Scientist: The target is a sigma-70 family RNA polymerase sigma factor from an uncultured Bacteroides species.

Target sequence: MINLILWRCTKKNLSYQDVEKEYEAADLQDFIDKLINELPLRCQEIFNMSRKQNLSYKEIAQSLQISEKTVENQINTALEYLKKNLLLLIAFM

Starting binder sequence: DLEEAVEEGFEIFKRFIEEYIENPSTRKVLLEFLDEMKEEVKKIIKKNPEKGKKALAKLAFIFFELLQFVSSGPKARELAEEALEKFLEALQ

The two are predicted to dock like this:
């Protein structure tokens, strides 16, 4: 994911690689992954299906035999958890 | 002006969320997150513009990653990448 973005910026003669290196974007990705791993297992499963398999809420609900509302609630719970922890990180920069 | 670049960059992400995040509840969560992050970056910029630029780059990557979680398909990914590219161009 990040490597594809770096490749596109290089092709467009942008200094994305310098900004990426300067701002340590790879460390942020690792931090986000750690936060995801702290979520309850069902929440992690749903979140990774959306992220890694590019499944819509409907497709995830069908695959796991649960309602779309349940998928929505789990995704939003994960986003709220990420929000809280990422805002704390930024506030203490 | 770095503060104007911040407003313009976050507007790009806001428009993406409004156009491509169809679930209303998830859209609300993301828009609130975006607004809160923008305010924190503006505070950092006022104290130390160089730290503000670093915070902006970090936030852009965070938002790109978050948008990937809630938007599916190659078109949504491509548009999120375009938003990220435009945001990073503003930092130069």
């Amino acid at each position: 994911m990040i490597n594809l973005i770096l490749w596109r910026c290089t092709k467009k003669n942008l200094s994305y690689q310098d900004v990426e290196k300067e701002y340590e974007a790879a460390d942020l990705q690792d931090f986000i992954d750690k936060l995801i791993n702290e979520l309850p297992l069902r929440c992690q499963e749903i979140f990774n299906m959306s992220r890694k398999q590019n499944l819509s809420y409907k497709e995830i609900a069908q695959s796991l035999q649960i309602s779309e509302k349940t998928v929505e609630n789990q995704i939003n719970t994960a986003l709220e958890y990420l929000k809280k922890n990422l805002l704390l990180l930024i506030a203490f920069m | 002006d770095l503060e104007e670049a911040v407003e313009e960059g976050f507007e790009i992400f806001k428009r993406f969320i409004e156009e491509y995040i169809e679930n209303p509840s998830t859209r609300k969560v993301l828009l609130e997150f975006l607004d809160e992050m923008k305010e924190e970056v503006k505070k950092i910029i006022k104290k130390n513009p160089e730290k503000g630029k670093k915070a902006l780059a970090k936030l852009a990557f965070i938002f790109f990653e978050l948008l990937q979680f809630v938007s599916s398909g190659p078109k949504a990914r491509e548009l999120a990448e375009e938003a990220l590219e435009k945001f990073l161009e503003a930092l130069q």

All structures and outcomes here are model predictions, untested by experiment.

Would a binder carrying Ser25Lys, Ile62Leu and Glu81Leu be preferred over the starting design?

Colleague: No, the starting design is predicted to bind better. In the binder's second helix, Ser25 hydrogen-bonds to the target's Glu72 and Asn76. Lysine loses those bonds and brings its positive charge near the target's Lys69. Binder position 62 trades the target's Leu28 for Ile32, while 81 stays out of contact. The lysine is a plausible culprit, but this round doesn't isolate it.

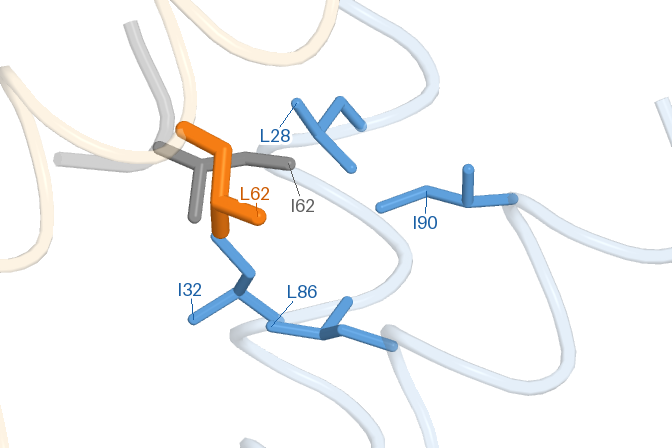
Ile62Leu, with the old side chain in gray, the new one in orange, and target residues Leu28, Ile32, Leu86 and Ile90 in blue. The close-ups each come from a single predicted structure, whose polar contacts are dashed; the description keeps to bonds found in a majority of the models.

Scientist: I need a binder at least as good as the current lead, still the starting design. Does Gln68Met with Glu81Ser clear that bar?

Colleague: Yes, it matches it in the predictions, so the lead stays. The binder's Gln68 only grazes the target's Ser50 and Arg51, and methionine finds no lasting partner. Neither does glutamate or serine at binder position 81.

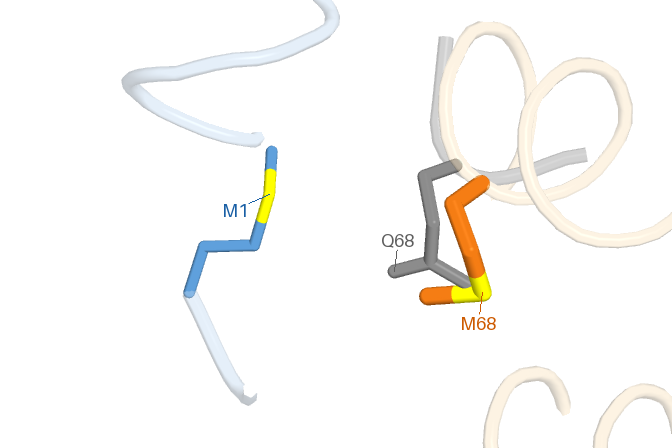
Gln68Met, shown with the target's Met1.

Scientist: If Phe61Arg were made, would binding suffer?

Colleague: No, it is expected to hold steady, and we keep Phe61. That ring, on the binder's third helix, rests against the target's Ala25, whereas arginine lies along the target's Lys21. One peripheral contact apparently substitutes for another.

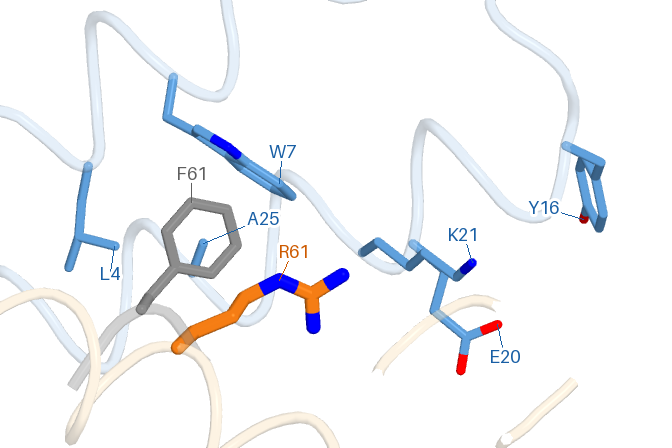
Phe61Arg, with target residues including Glu20, Lys21 and Ala25.

Scientist: With Lys58Leu and Glu65Ile, does the binder become less sticky toward the target?

Colleague: Yes, less sticky in the model, so the pair is dropped. Both sit in the binder's third helix. Position 58 moves from the target's Tyr23 and Met93 to Ile90, and 65 from the target's Ile32 to Leu86. The pose shifts, and the binder's Lys51 loses its hydrogen bond to the backbone of target Met93. The added hydrophobic surface may encourage a poorer fit, though neither replacement can be blamed alone.

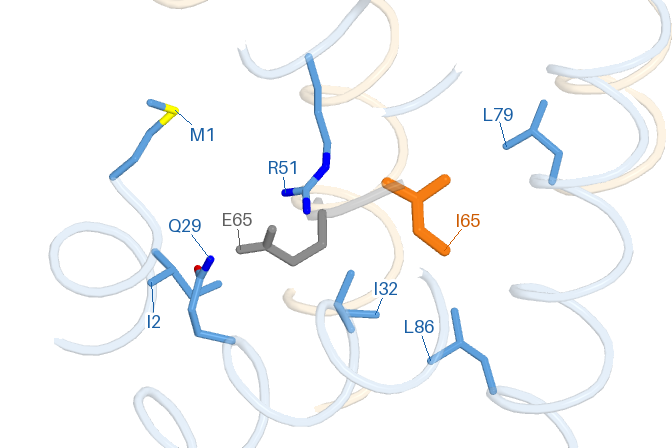
Glu65Ile, with target residues including Gln29, Ile32 and Leu86.

Scientist: After Asn23Ser, does the binder attach better than before?

Colleague: No, predicted attachment is about as before, and the lead is unchanged. In this binder loop, asparagine touches the target's Tyr57 and hydrogen-bonds to its Glu72. Serine gives up the tyrosine contact but keeps the bond, so a small hydroxyl seems sufficient.

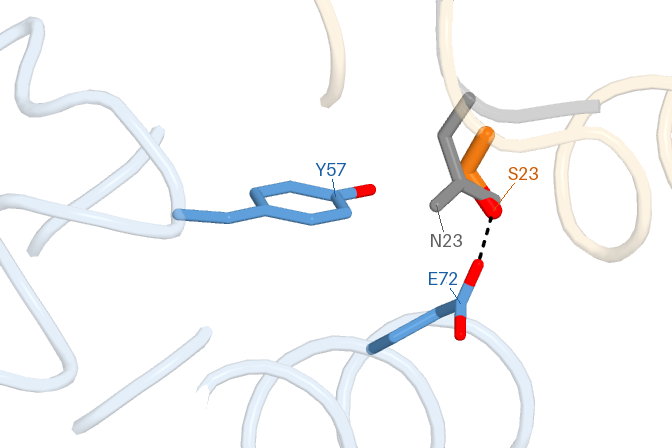
Asn23Ser beside the target's Tyr57 and Glu72.

Scientist: Claim: Thr26Val, Leu66Ile and Ser72Gln together make a better binder than the current lead. Agree or disagree?

Colleague: Agree, it is predicted to bind better and becomes the lead. The binder's Thr26 hydrogen-bonds to the target's Tyr57 and Asn76. Valine, similar in shape but nonpolar, instead nestles against the target's Tyr57 and Ile75. Binder position 66 keeps its contact with target Leu82, and loop position 72 moves from the target's Asn54 to Ser56 and Tyr57. The pose shifts, adding a salt bridge from binder Lys58 to target Glu24. Better nonpolar packing may help, but the credit belongs to the set.

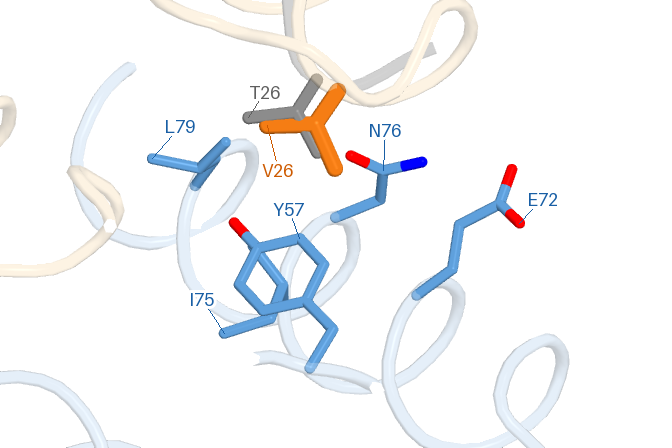
Thr26Val among the target's Tyr57, Glu72, Ile75, Asn76 and Leu79.

Scientist: Would a variant with Val26Leu, Leu59Ile and Gln72Ile be preferred over that lead?

Colleague: No, its computed binding is far worse, and it is set aside. Binder position 26 loses the target's Ile75, 59 loses the target's Leu86, and 72 no longer holds any steady contact. The first two replacements look conservative, but length and branching govern how a side chain fits. Any of these losses could contribute.

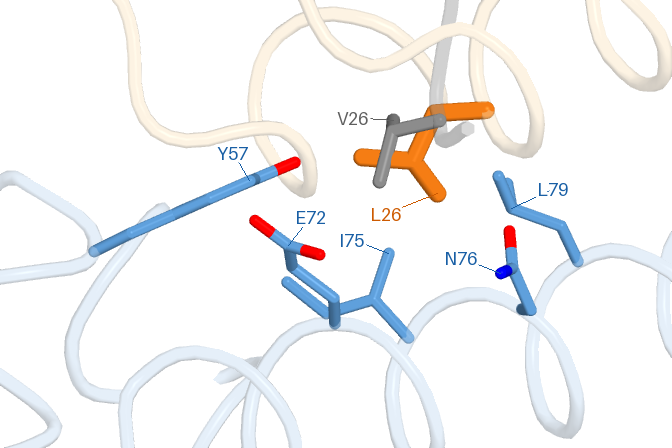
Val26Leu, with target residues including Tyr57 and Ile75.

Scientist: Does Phe69Ser clear the bar set by the current lead?

Colleague: Yes, it surpasses it in the predictions and is carried forward. At the end of the binder's third helix, Phe69 touches the target's Phe47 and makes a backbone hydrogen bond with its Ser50. Serine keeps both and adds the target's Arg51. Elsewhere, binder Glu81 gains a salt bridge to target Arg8. My inference is that the ring is bulkier than this spot comfortably allows.

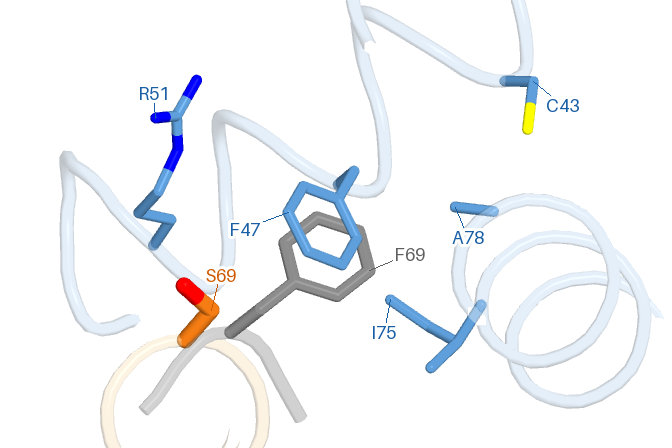
Phe69Ser, with target residues including Phe47 and Arg51.

Scientist: If Asn23Ser and Glu65Ile were made together, would binding suffer?

Colleague: No, predicted binding actually improves, and both join the lead. The binder's Ser23 keeps the asparagine's contacts. Its Ile65 retains the target's Gln29 and Ile32 and adds Leu28, a largely nonpolar patch that plausibly suits isoleucine better than glutamate. The bridge to target Arg8 disappears, as does binder Val70's contact with target Leu79. Serine's earlier neutrality points toward Ile65, but that comes from a different background. Ile65 also appears in a losing pair, so context seems to matter.

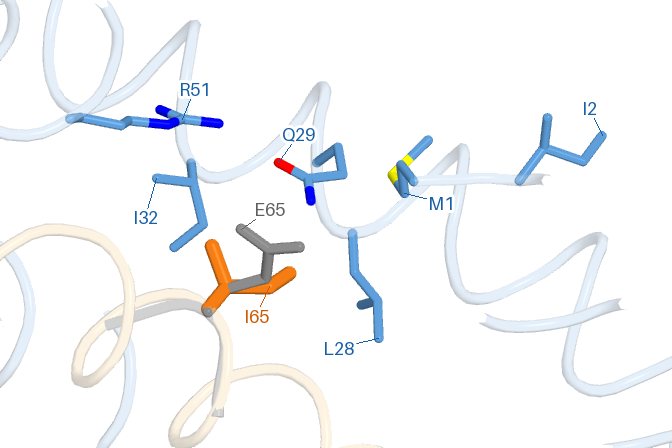
Glu65Ile, with target residues including Leu28, Gln29 and Ile32.

Scientist: Does Glu40Phe make the binder less sticky?

Colleague: Yes, the model has it less sticky, so Glu40 stays. This second-helix binder residue leans on the target's Ile90, and phenylalanine reaches the target's Leu87 as well. The contacts don't explain the decline, and touching more hydrophobic surface evidently guarantees nothing.

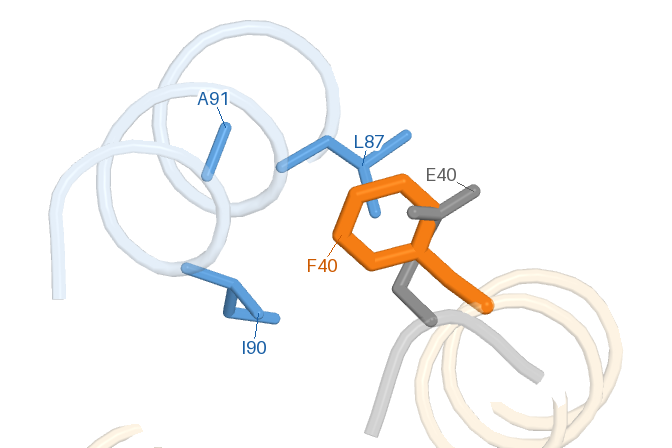
Glu40Phe near the target's Leu87, Ile90 and Ala91.

Scientist: Does the binder attach better after Gln92Asn?

Colleague: No, it is expected to attach about as before, and the lead stands. This is the binder's C-terminal residue, and neither amide makes a steady contact with the target.

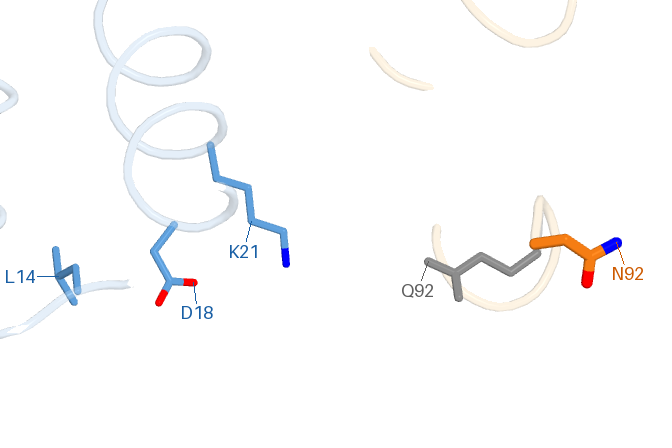
Gln92Asn, shown with the target's Leu14, Asp18 and Lys21.

Scientist: Claim: Glu36Leu gives a better binder than the current lead. Agree or disagree?

Colleague: Disagree; it is predicted to bind worse and is not kept. Glu36, in the binder's second helix, lies against the target's Lys83 and Leu87 and forms a salt bridge with that lysine. Leucine touches both but cannot pair with the charge, which is the likely cost.

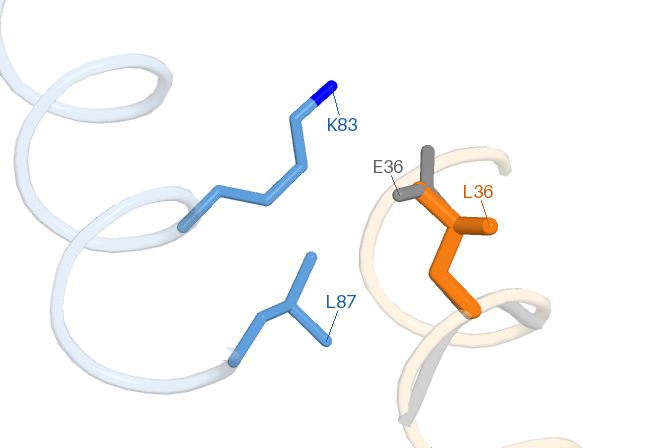
Glu36Leu beside the target's Lys83 and Leu87.

Scientist: Would Val26Phe, Ala55Gln and Glu89Lys together be preferred over the lead?

Colleague: No, the lead is far better in the predictions. At binder position 26, the ring spreads beyond valine's partners onto the target's Asn76 and Leu79, while the binder's Val29 and Leu30 lose their respective contacts with those same residues. Binder position 55 still touches target Met93, and 89 touches nothing steadily. The ring may crowd out its neighbours. That fits the poor result with Leu26, though neither larger residue is tried alone.

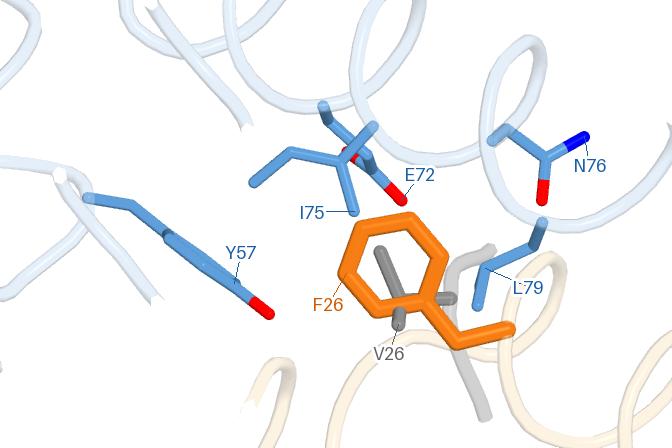
Val26Phe among the target's Tyr57, Glu72, Ile75, Asn76 and Leu79.

Scientist: Is the Glu81Arg variant at least as good as the current lead?

Colleague: Yes, its computed binding is better, and it takes over as the lead. On the binder's fourth helix, neither the glutamate nor the arginine has a steady target contact, although binder Val70 regains the target's Leu79. The benefit may be indirect, and the contacts at 81 don't account for it.

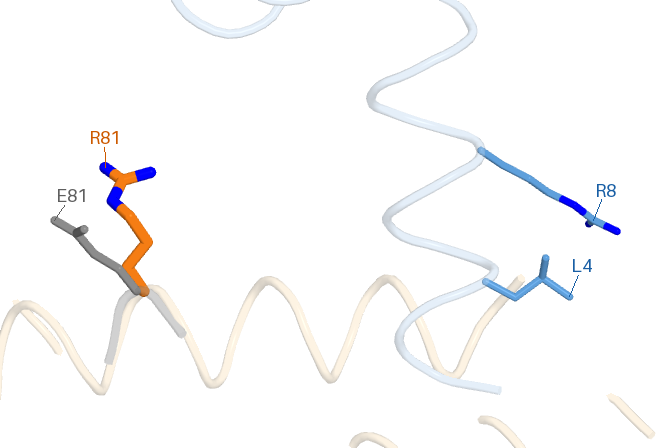
Glu81Arg, shown with the target's Leu4 and Arg8.

Scientist: Would binding suffer with Ile44Thr?

Colleague: No, it holds steady in the model, and Ile44 remains. This second-helix binder residue sits against the target's Ile90 and Met93. Threonine keeps the methionine contact and hydrogen-bonds to the backbone of that Ile90, while the binder's Met37 and Val41 come into contact with it. These gains may offset the smaller nonpolar surface.

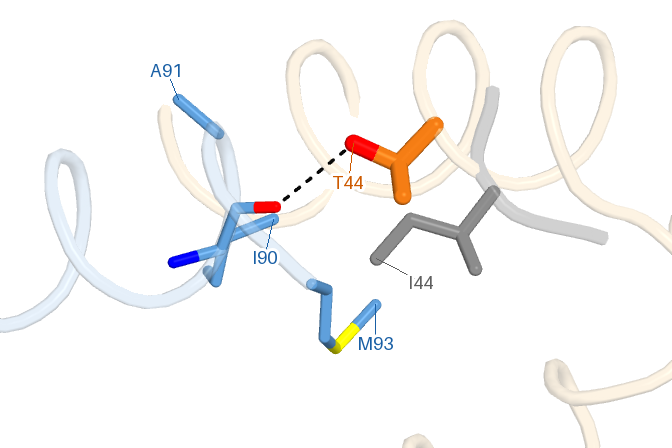
Ile44Thr near the target's Ile90, Ala91 and Met93.

Scientist: Does Glu36Asp leave the binder less sticky?

Colleague: No, equally sticky by prediction, so the lead keeps glutamate. Aspartate preserves the salt bridge to the target's Lys83 and the contact with its Leu87. Taken with the leucine result, this suggests that charge matters more than length at binder position 36.

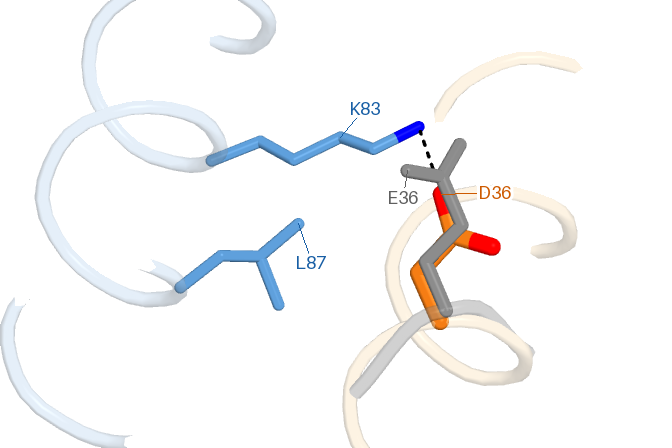
Glu36Asp beside the target's Lys83 and Leu87.

Scientist: After Glu40Gln, does the binder attach better?

Colleague: No, modelled attachment is about the same, and the lead doesn't change. Glutamine rests on the target's Ile90 as glutamate does. Binder position 40 thus seems not to need its charge, and to take a flexible polar side chain more readily than an aromatic ring.

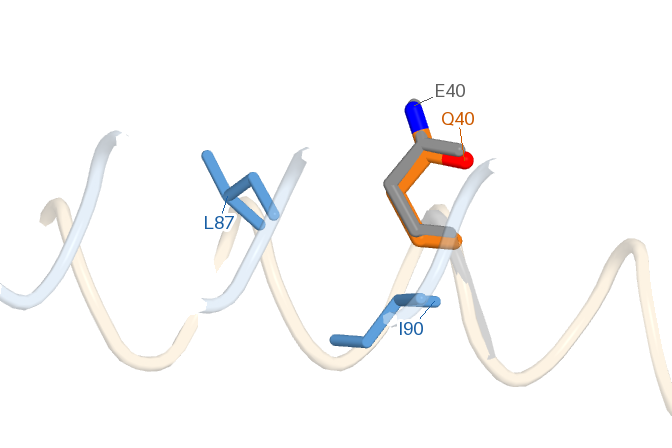
Glu40Gln near the target's Leu87 and Ile90.

Scientist: Claim: Ser69Asn improves on the current lead. Agree or disagree?

Colleague: Disagree; it is predicted to bind far worse. Asparagine keeps serine's contacts with the target's Phe47, Ser50 and Arg51, but the pose shifts. Farther away, the binder's Glu40, Ile44 and Leu59 lose the target's Ile90, Met93 and Leu86, respectively. Since serine also outperforms phenylalanine, I infer that extra bulk here disturbs how the whole binder sits.

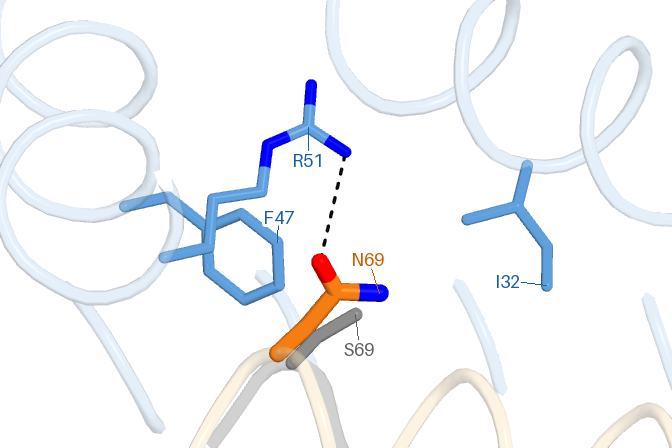
Ser69Asn, with the target's Ile32, Phe47 and Arg51.

Scientist: Which design is best overall?

Colleague: The current lead, carrying Asn23Ser, Thr26Val, Glu65Ile, Leu66Ile, Phe69Ser, Ser72Gln and Glu81Arg. It is predicted to bind far better than the starting design, and the model is confident in its interface.

Final binder sequence: DLEEAVEEGFEIFKRFIEEYIESPSVRKVLLEFLDEMKEEVKKIIKKNPEKGKKALAKLAFIFFIILQSVSQGPKARELAREALEKFLEALQ

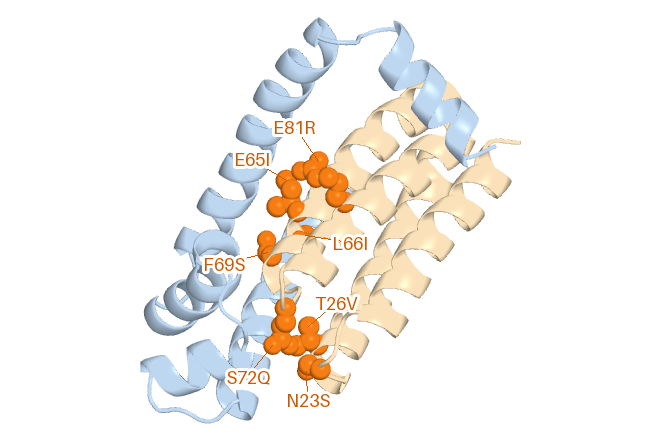
The whole final complex, with the target in pale blue, the binder in pale orange, and side chains that differ from the start as orange spheres.

Scientist: What does this target want from a binder?

Colleague: The predictions favor a nonpolar core on the binder's second and third helices. Binder Val29, Leu30, Phe33 and Leu59 cover the target's stretch from Leu79 to Ile90, while binder Ile62, Ile65 and Ile66 meet the target's Leu28, Ile32, Leu82 and Leu86. They favor a tiny residue at binder position 69 and, less certainly, compact valine at 26, against the target's Tyr57 and Ile75.

Around that core, they favor an acid at binder position 36 for the target's Lys83, small hydrogen-bonding residues at 23 and 25 for the target's Glu72 and Asn76, and glutamine at 72 beside the target's Tyr57, although 25 and 72 change only in combinations. Arginine at binder position 81 helps for unclear reasons, and 44, 61 and 92 tolerate the alternatives tried.

In the binder, they argue against bulk at 69, a ring at 40 and removing the charge at 36, and more tentatively against larger residues at 26 or lysine at 25.